Student: The target is Immunity protein 53 from an unclassified Pelosinus: MNVIKLLEEWYISNCEGDWEHDWNVKIQSVDMLGWLISINLVDTRVDGKEFPVYKVERSVDDWVHCKVENSIFNGSGGAGNLEEILIVFITWLVKVDKNFRKKK
The starting design is a 78-residue minibinder: NKKKKKKKKKKKRRLERMISKLNQEKDEIRFMKEVLEMQLGKYVRAMSPAQRQARLKILSAEEKVVDKMIAALEKQLQ
Where do they meet?

Tutor: Mostly along the target's strands, where the binder's first helix covers target Leu36, Ser38, His65 and Ile72. Later segments reach the target loops around Met32 and Val60. Every structure and outcome here is computed, not measured.

Student: Suppose someone swaps in Arg17Glu, Glu28Thr and Phe31His. Is that an upgrade for binding?

Tutor: Binder Arg17 grazes the target, Glu28 pairs with target Lys26, and Phe31 nestles among target Leu36, His65 and Lys67. No, a large predicted downgrade, with no reliable pose. Losing both a salt bridge and nonpolar packing may explain it.

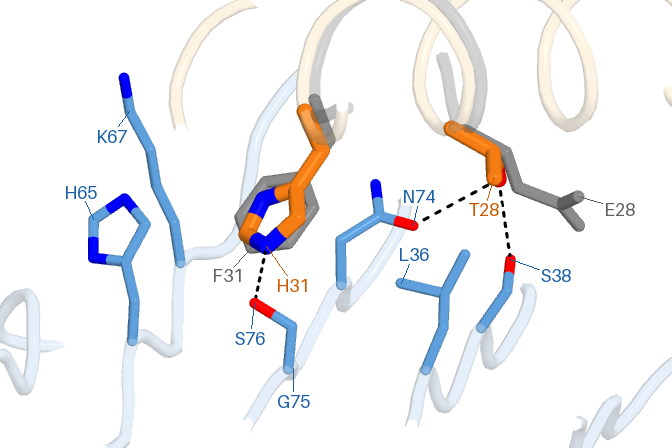
Phe31His and Glu28Thr near target Leu36, Ser38 and His65, with old side chains gray, new ones orange and target residues blue. Dashes in these pictures mark polar contacts in a single prediction; the text follows the consensus of the predictions, so the two can differ.

Student: Would Gln24Glu with Leu40Lys hurt how the binder sticks?

Tutor: Binder Gln24 hydrogen-bonds to target Asn24 and Ser38, backbone included; Leu40 rests against target Trp63 and His65. Yes, it's predicted to hurt badly. No convincing complex forms, perhaps because both replacements put charge into close-fitting sites.

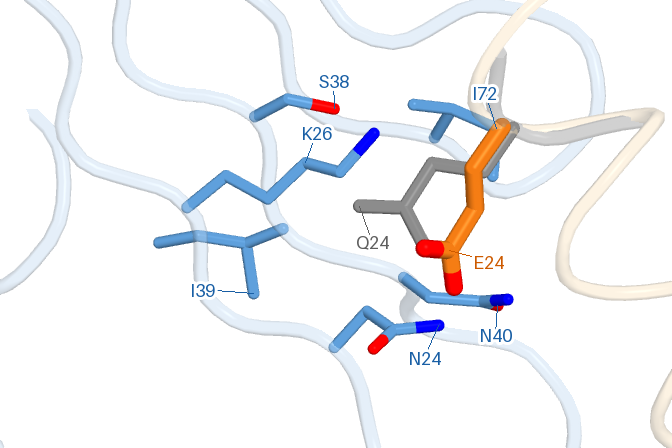
Gln24Glu, overlaid on the earlier pose, near target Asn24 and Ser38.

Student: What is the net effect of Glu28Arg with Lys42Arg?

Tutor: Binder Glu28 and Lys42 form salt bridges with target Lys26 and Asp61, respectively. A large net loss in predicted binding. Placement becomes uncertain, plausibly because binder Arg28 repels target Lys26.

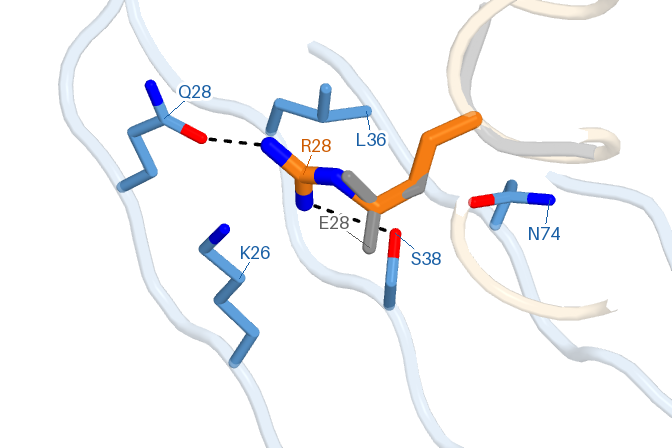
Glu28Arg near target Lys26, Gln28 and Ser38.

Student: Good or bad for binding: Arg17Lys, Phe31Tyr and Met38Leu?

Tutor: Binder Arg17 is peripheral, Phe31 covers target Leu36, and Met38 touches target Lys55 and His65. Bad, in the prediction. The tyrosine hydrogen-bonds to target His65 and Ser76, while the leucine keeps only His65. The new bonds may not repay stripping water from a hydroxyl, though that replacement isn't isolated.

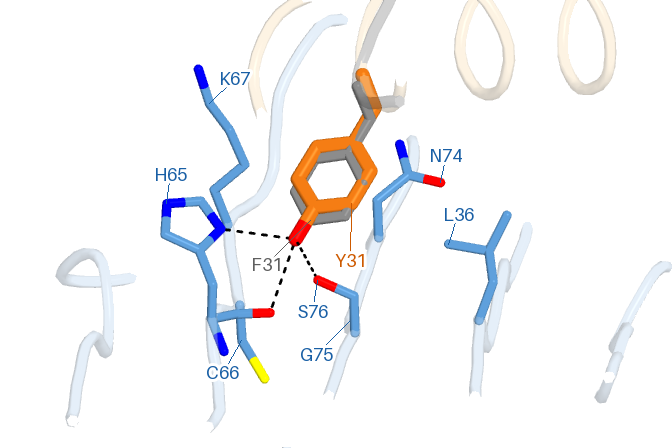
Phe31Tyr near target Leu36, His65 and Ser76.

Student: Characterise the binding outcome of Phe31Met with Arg45Leu.

Tutor: Binder Phe31 lies against the target's strands; Arg45 pairs with target Glu57. Severely impaired binding is expected. No dependable pose emerges; methionine may substitute poorly for a flat ring, and leucine cannot keep the salt bridge.

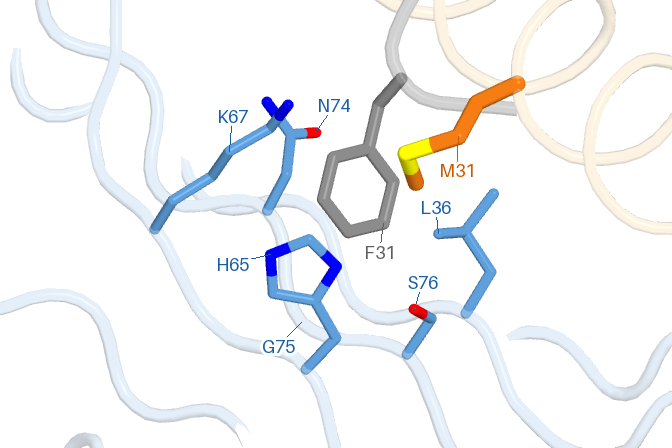
Phe31Met near target Leu36, His65 and Lys67.

Student: Would swapping in Lys10Ile and Glu34Lys be an upgrade?

Tutor: Binder Lys10 has no lasting contact; Glu34 pairs with target Lys67. No, a steep predicted downgrade, without a settled pose. The charge reversal probably turns attraction into repulsion.

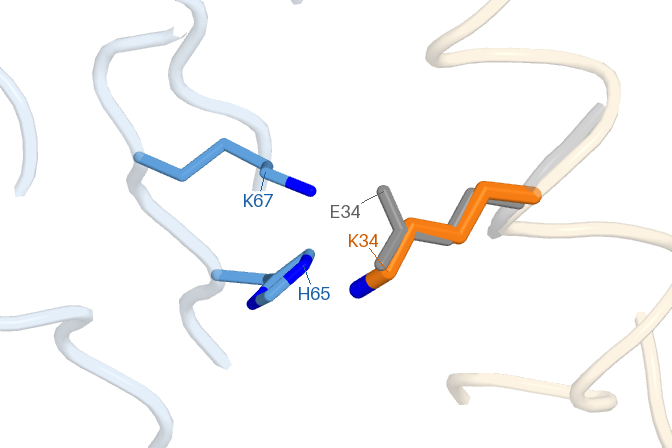
Glu34Lys, overlaid on the earlier pose, near target His65 and Lys67.

Student: Would Arg17Asn with Gln24Ser hurt binding?

Tutor: Binder Arg17 brushes target Glu20 and Asp22; Gln24 bonds to target Asn24 and Ser38. Yes, it should hurt greatly. Docking becomes unreliable, perhaps because serine is too short to span glutamine's partners.

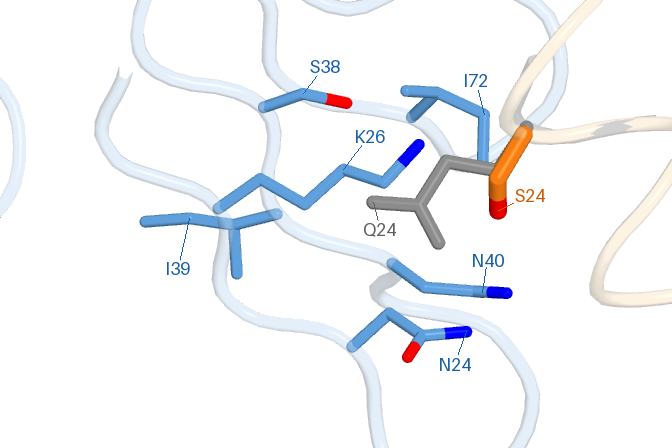
Gln24Ser, overlaid on the earlier pose, near target Asn24 and Ser38.

Student: What is the net effect of giving the running best Gln24Lys, Lys42Arg and Arg45Ala?

Tutor: The original residues engage target Ser38, Asp61 and Glu57, respectively. A heavy net loss in computed binding, with no trustworthy pose. Lysine cannot accept hydrogen bonds as glutamine does, and alanine forfeits a salt bridge; either could matter.

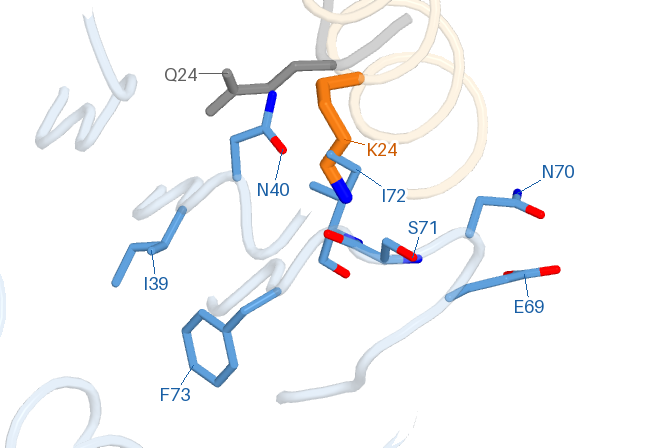
Gln24Lys, overlaid on the earlier pose, near target Asn40 and Ile72.

Student: Good or bad: Ser20Leu with Met38Leu?

Tutor: Binder Ser20 hydrogen-bonds to target Asn40; Met38 touches target Lys55 and His65. Good for predicted binding, so this mutant becomes the running best. Binder Leu20 meets target Val42, while Leu38 touches target His65 and binder Glu34 gains a hydrogen bond to it. The new nonpolar contact may outweigh the lost polar one, but neither replacement is tested alone.

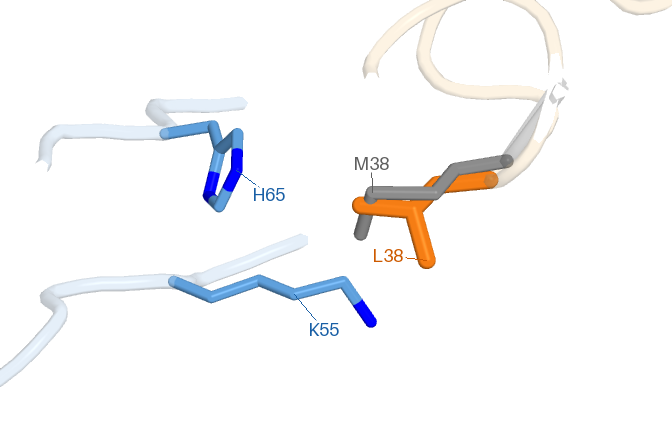
Met38Leu near target Lys55 and His65.

Student: Characterise the outcome of Phe31Gln with Gly41Ile.

Tutor: Binder Phe31 sits against target Leu36 and His65; Gly41, in a loop, skims target Val60 and Trp63. Modelled binding is greatly impaired, leaving no clear pose. Glutamine gives up the aromatic surface, and isoleucine may strain the loop.

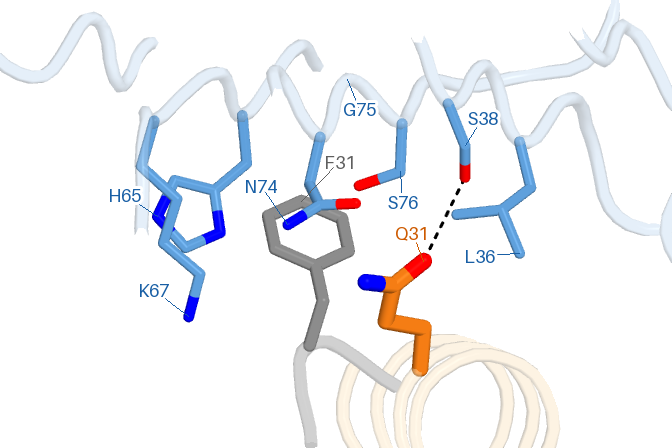
Phe31Gln near target Leu36, His65 and Asn74.

Student: Suppose someone introduces Lys21Glu, Leu40Phe and Val44Phe. An upgrade?

Tutor: Binder Lys21 pairs with target Asp22, Leu40 contacts target Lys55, Trp63 and His65, and Val44 grazes target Met32. No, a predicted downgrade. The rings add contacts with target Glu57 and Leu33, but the salt bridge disappears, and binder Met32 and Leu36 leave target Met32. Those losses may outweigh the gains.

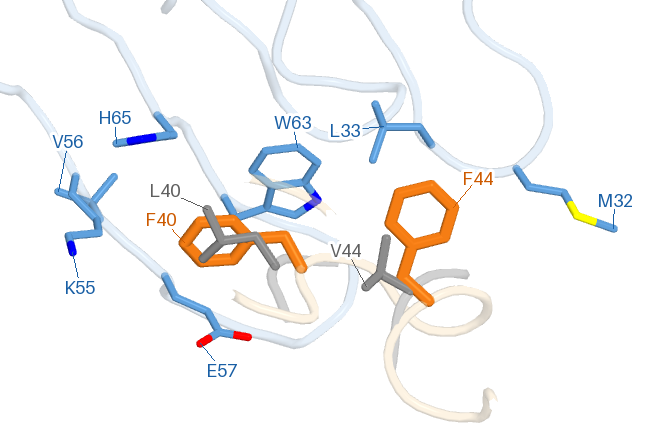
Leu40Phe and Val44Phe near target Leu33, Trp63 and His65.

Student: Would Lys42Arg with Arg45Lys hurt?

Tutor: In the binder's second helix, these residues pair with target Asp61 and Glu57, and both touch target Val60. No, it should actually help, and this becomes the running best. Both salt bridges survive; binder Leu40 gains target Glu57, while binder Arg55 loses its bridge to target Asp31. These contacts don't clearly explain the gain, but it suggests Lys42Arg wasn't the problem earlier.

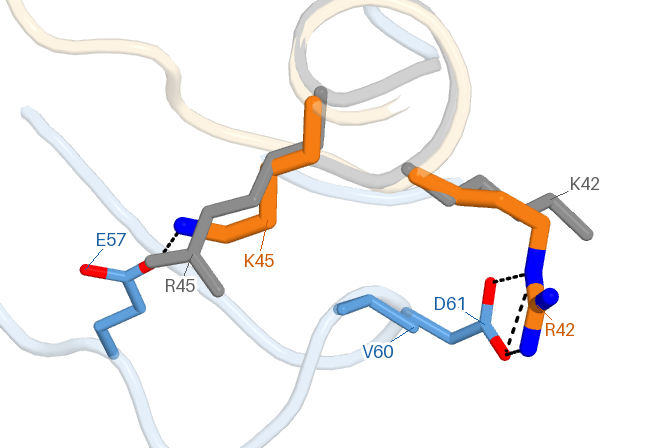
Lys42Arg and Arg45Lys near target Glu57, Val60 and Asp61.

Student: What is the net effect of Gln24Asn with Leu36Ile?

Tutor: Binder Gln24 bonds to target Asn24 and Ser38; binder Leu36 leans on target Met32. A large net loss is predicted. The asparagine retains only target Ile72, and the isoleucine scarcely reaches target Met32. An amide one carbon shorter apparently cannot make the same hydrogen bonds.

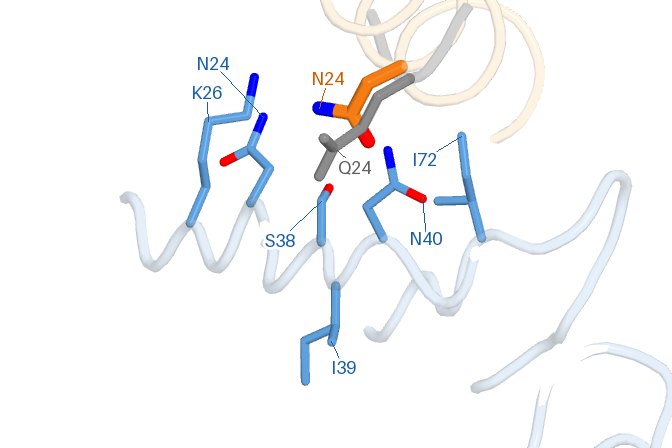
Gln24Asn near target Asn24, Ser38 and Ile72.

Student: Good or bad: Lys7Ala, Asp27Ser and Leu40Met?

Tutor: Binder Lys7 has no regular partner, Asp27 hydrogen-bonds to target Asn70, and Leu40 touches target Lys55, Glu57, Trp63 and His65. Good, by prediction, and all three join the running best. The serine bonds to target Asn74 instead, and the methionine keeps leucine's partners except Glu57. The relocated bond or methionine's flexibility could be responsible.

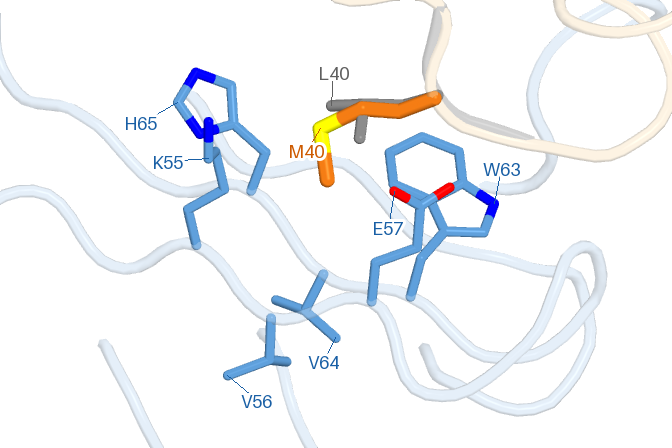
Leu40Met near target Lys55, Trp63 and His65.

Student: Characterise the outcome of Arg13Lys with Tyr43Ala.

Tutor: Binder Arg13 pairs with target Glu20; Tyr43 touches target Met32. Predicted binding is essentially unchanged, so neither is kept. The lysine bridges target Asp18 and Glu20, and the alanine still meets target Met32, suggesting the ring is dispensable.

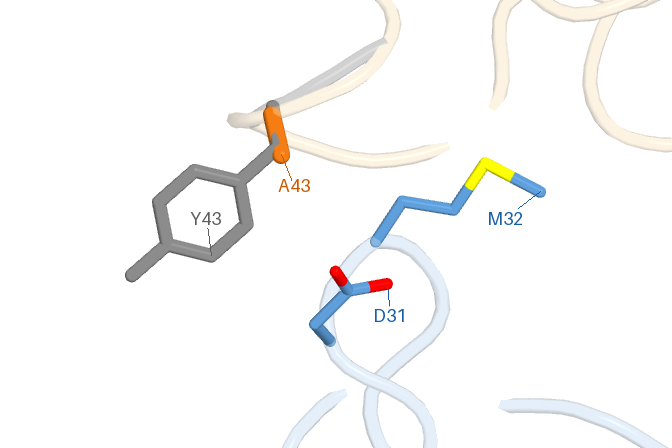
Tyr43Ala near target Asp31 and Met32.

Student: Would swapping in Pro49Ala and Leu73Val be an upgrade?

Tutor: Both sit in the binder's third helix, without persistent target contacts. No, a major predicted downgrade, with no credible pose. Contacts don't explain it; the binder's own fold may suffer.

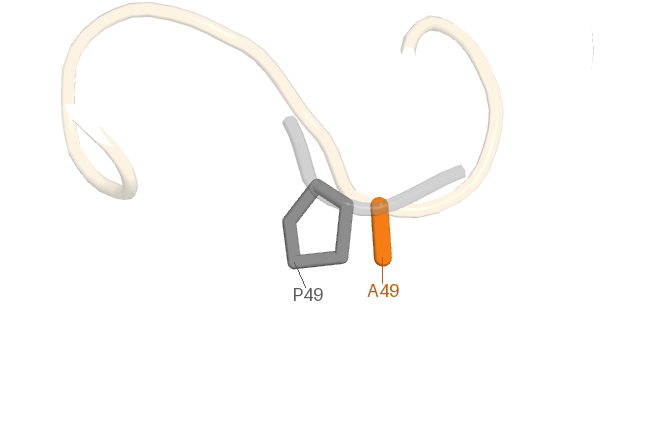
Pro49Ala, overlaid on the earlier pose, with no target residue close enough to draw.

Student: Would Arg30His with Gly41Ser hurt?

Tutor: Binder Arg30 pairs with target Glu69; Gly41 lightly brushes target Trp63. Yes, it's predicted to hurt. The serine meets target Trp63 and bonds to target Met32's backbone, but the histidine finds no stable partner. The lost salt bridge or reduced loop freedom may cost more than serine adds.

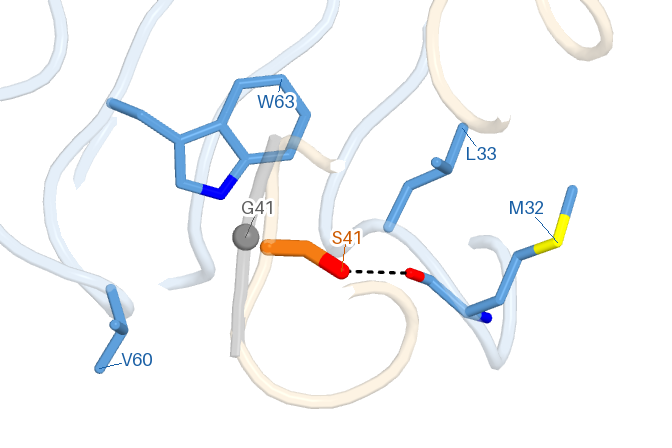
Gly41Ser near target Met32 and Trp63.

Student: Which design is best overall?

Tutor: The one carrying Lys7Ala, Ser20Leu, Asp27Ser, Met38Leu, Leu40Met, Lys42Arg and Arg45Lys. Its interface is confidently modelled, and its predicted binding is far better than the starting design's: NKKKKKAKKKKKRRLERMILKLNQEKSEIRFMKEVLELQMGRYVKAMSPAQRQARLKILSAEEKVVDKMIAALEKQLQ

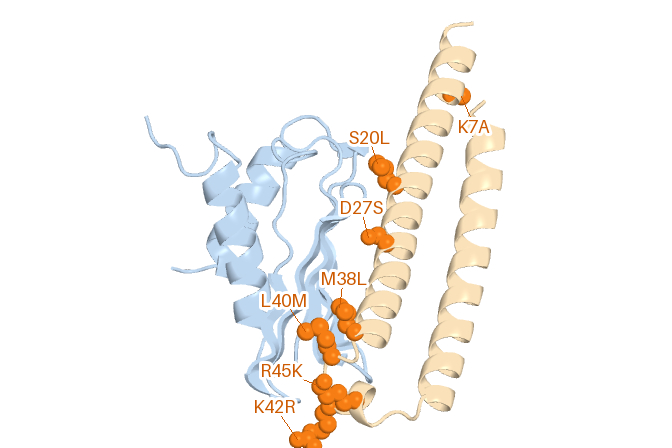
The final complex, with the target pale blue, the binder pale orange and side chains that differ from the start as orange spheres.

Student: What does this target want from a binder?

Tutor: The predictions favor a first helix built around Gln24, a neutral amide long enough to reach target Asn24 and Ser38, and Phe31, a nonpolar ring against target Leu36 and His65. They also favor complementary charges: binder Glu28 and Glu34 facing target Lys26 and Lys67, and binder Arg30, Arg42 and Lys45 facing target Glu69, Asp61 and Glu57. Nonpolar, nonaromatic side chains suit binder positions 20, 38 and 40, and serine fits at 27.

Mutants fare worse when they reverse those charges, replace binder Gln24, Phe31 or Gly41, or alter Pro49 and Leu73 together. Extra contacts alone guarantee nothing. Because the replacements come in groups, each single-position preference remains an inference.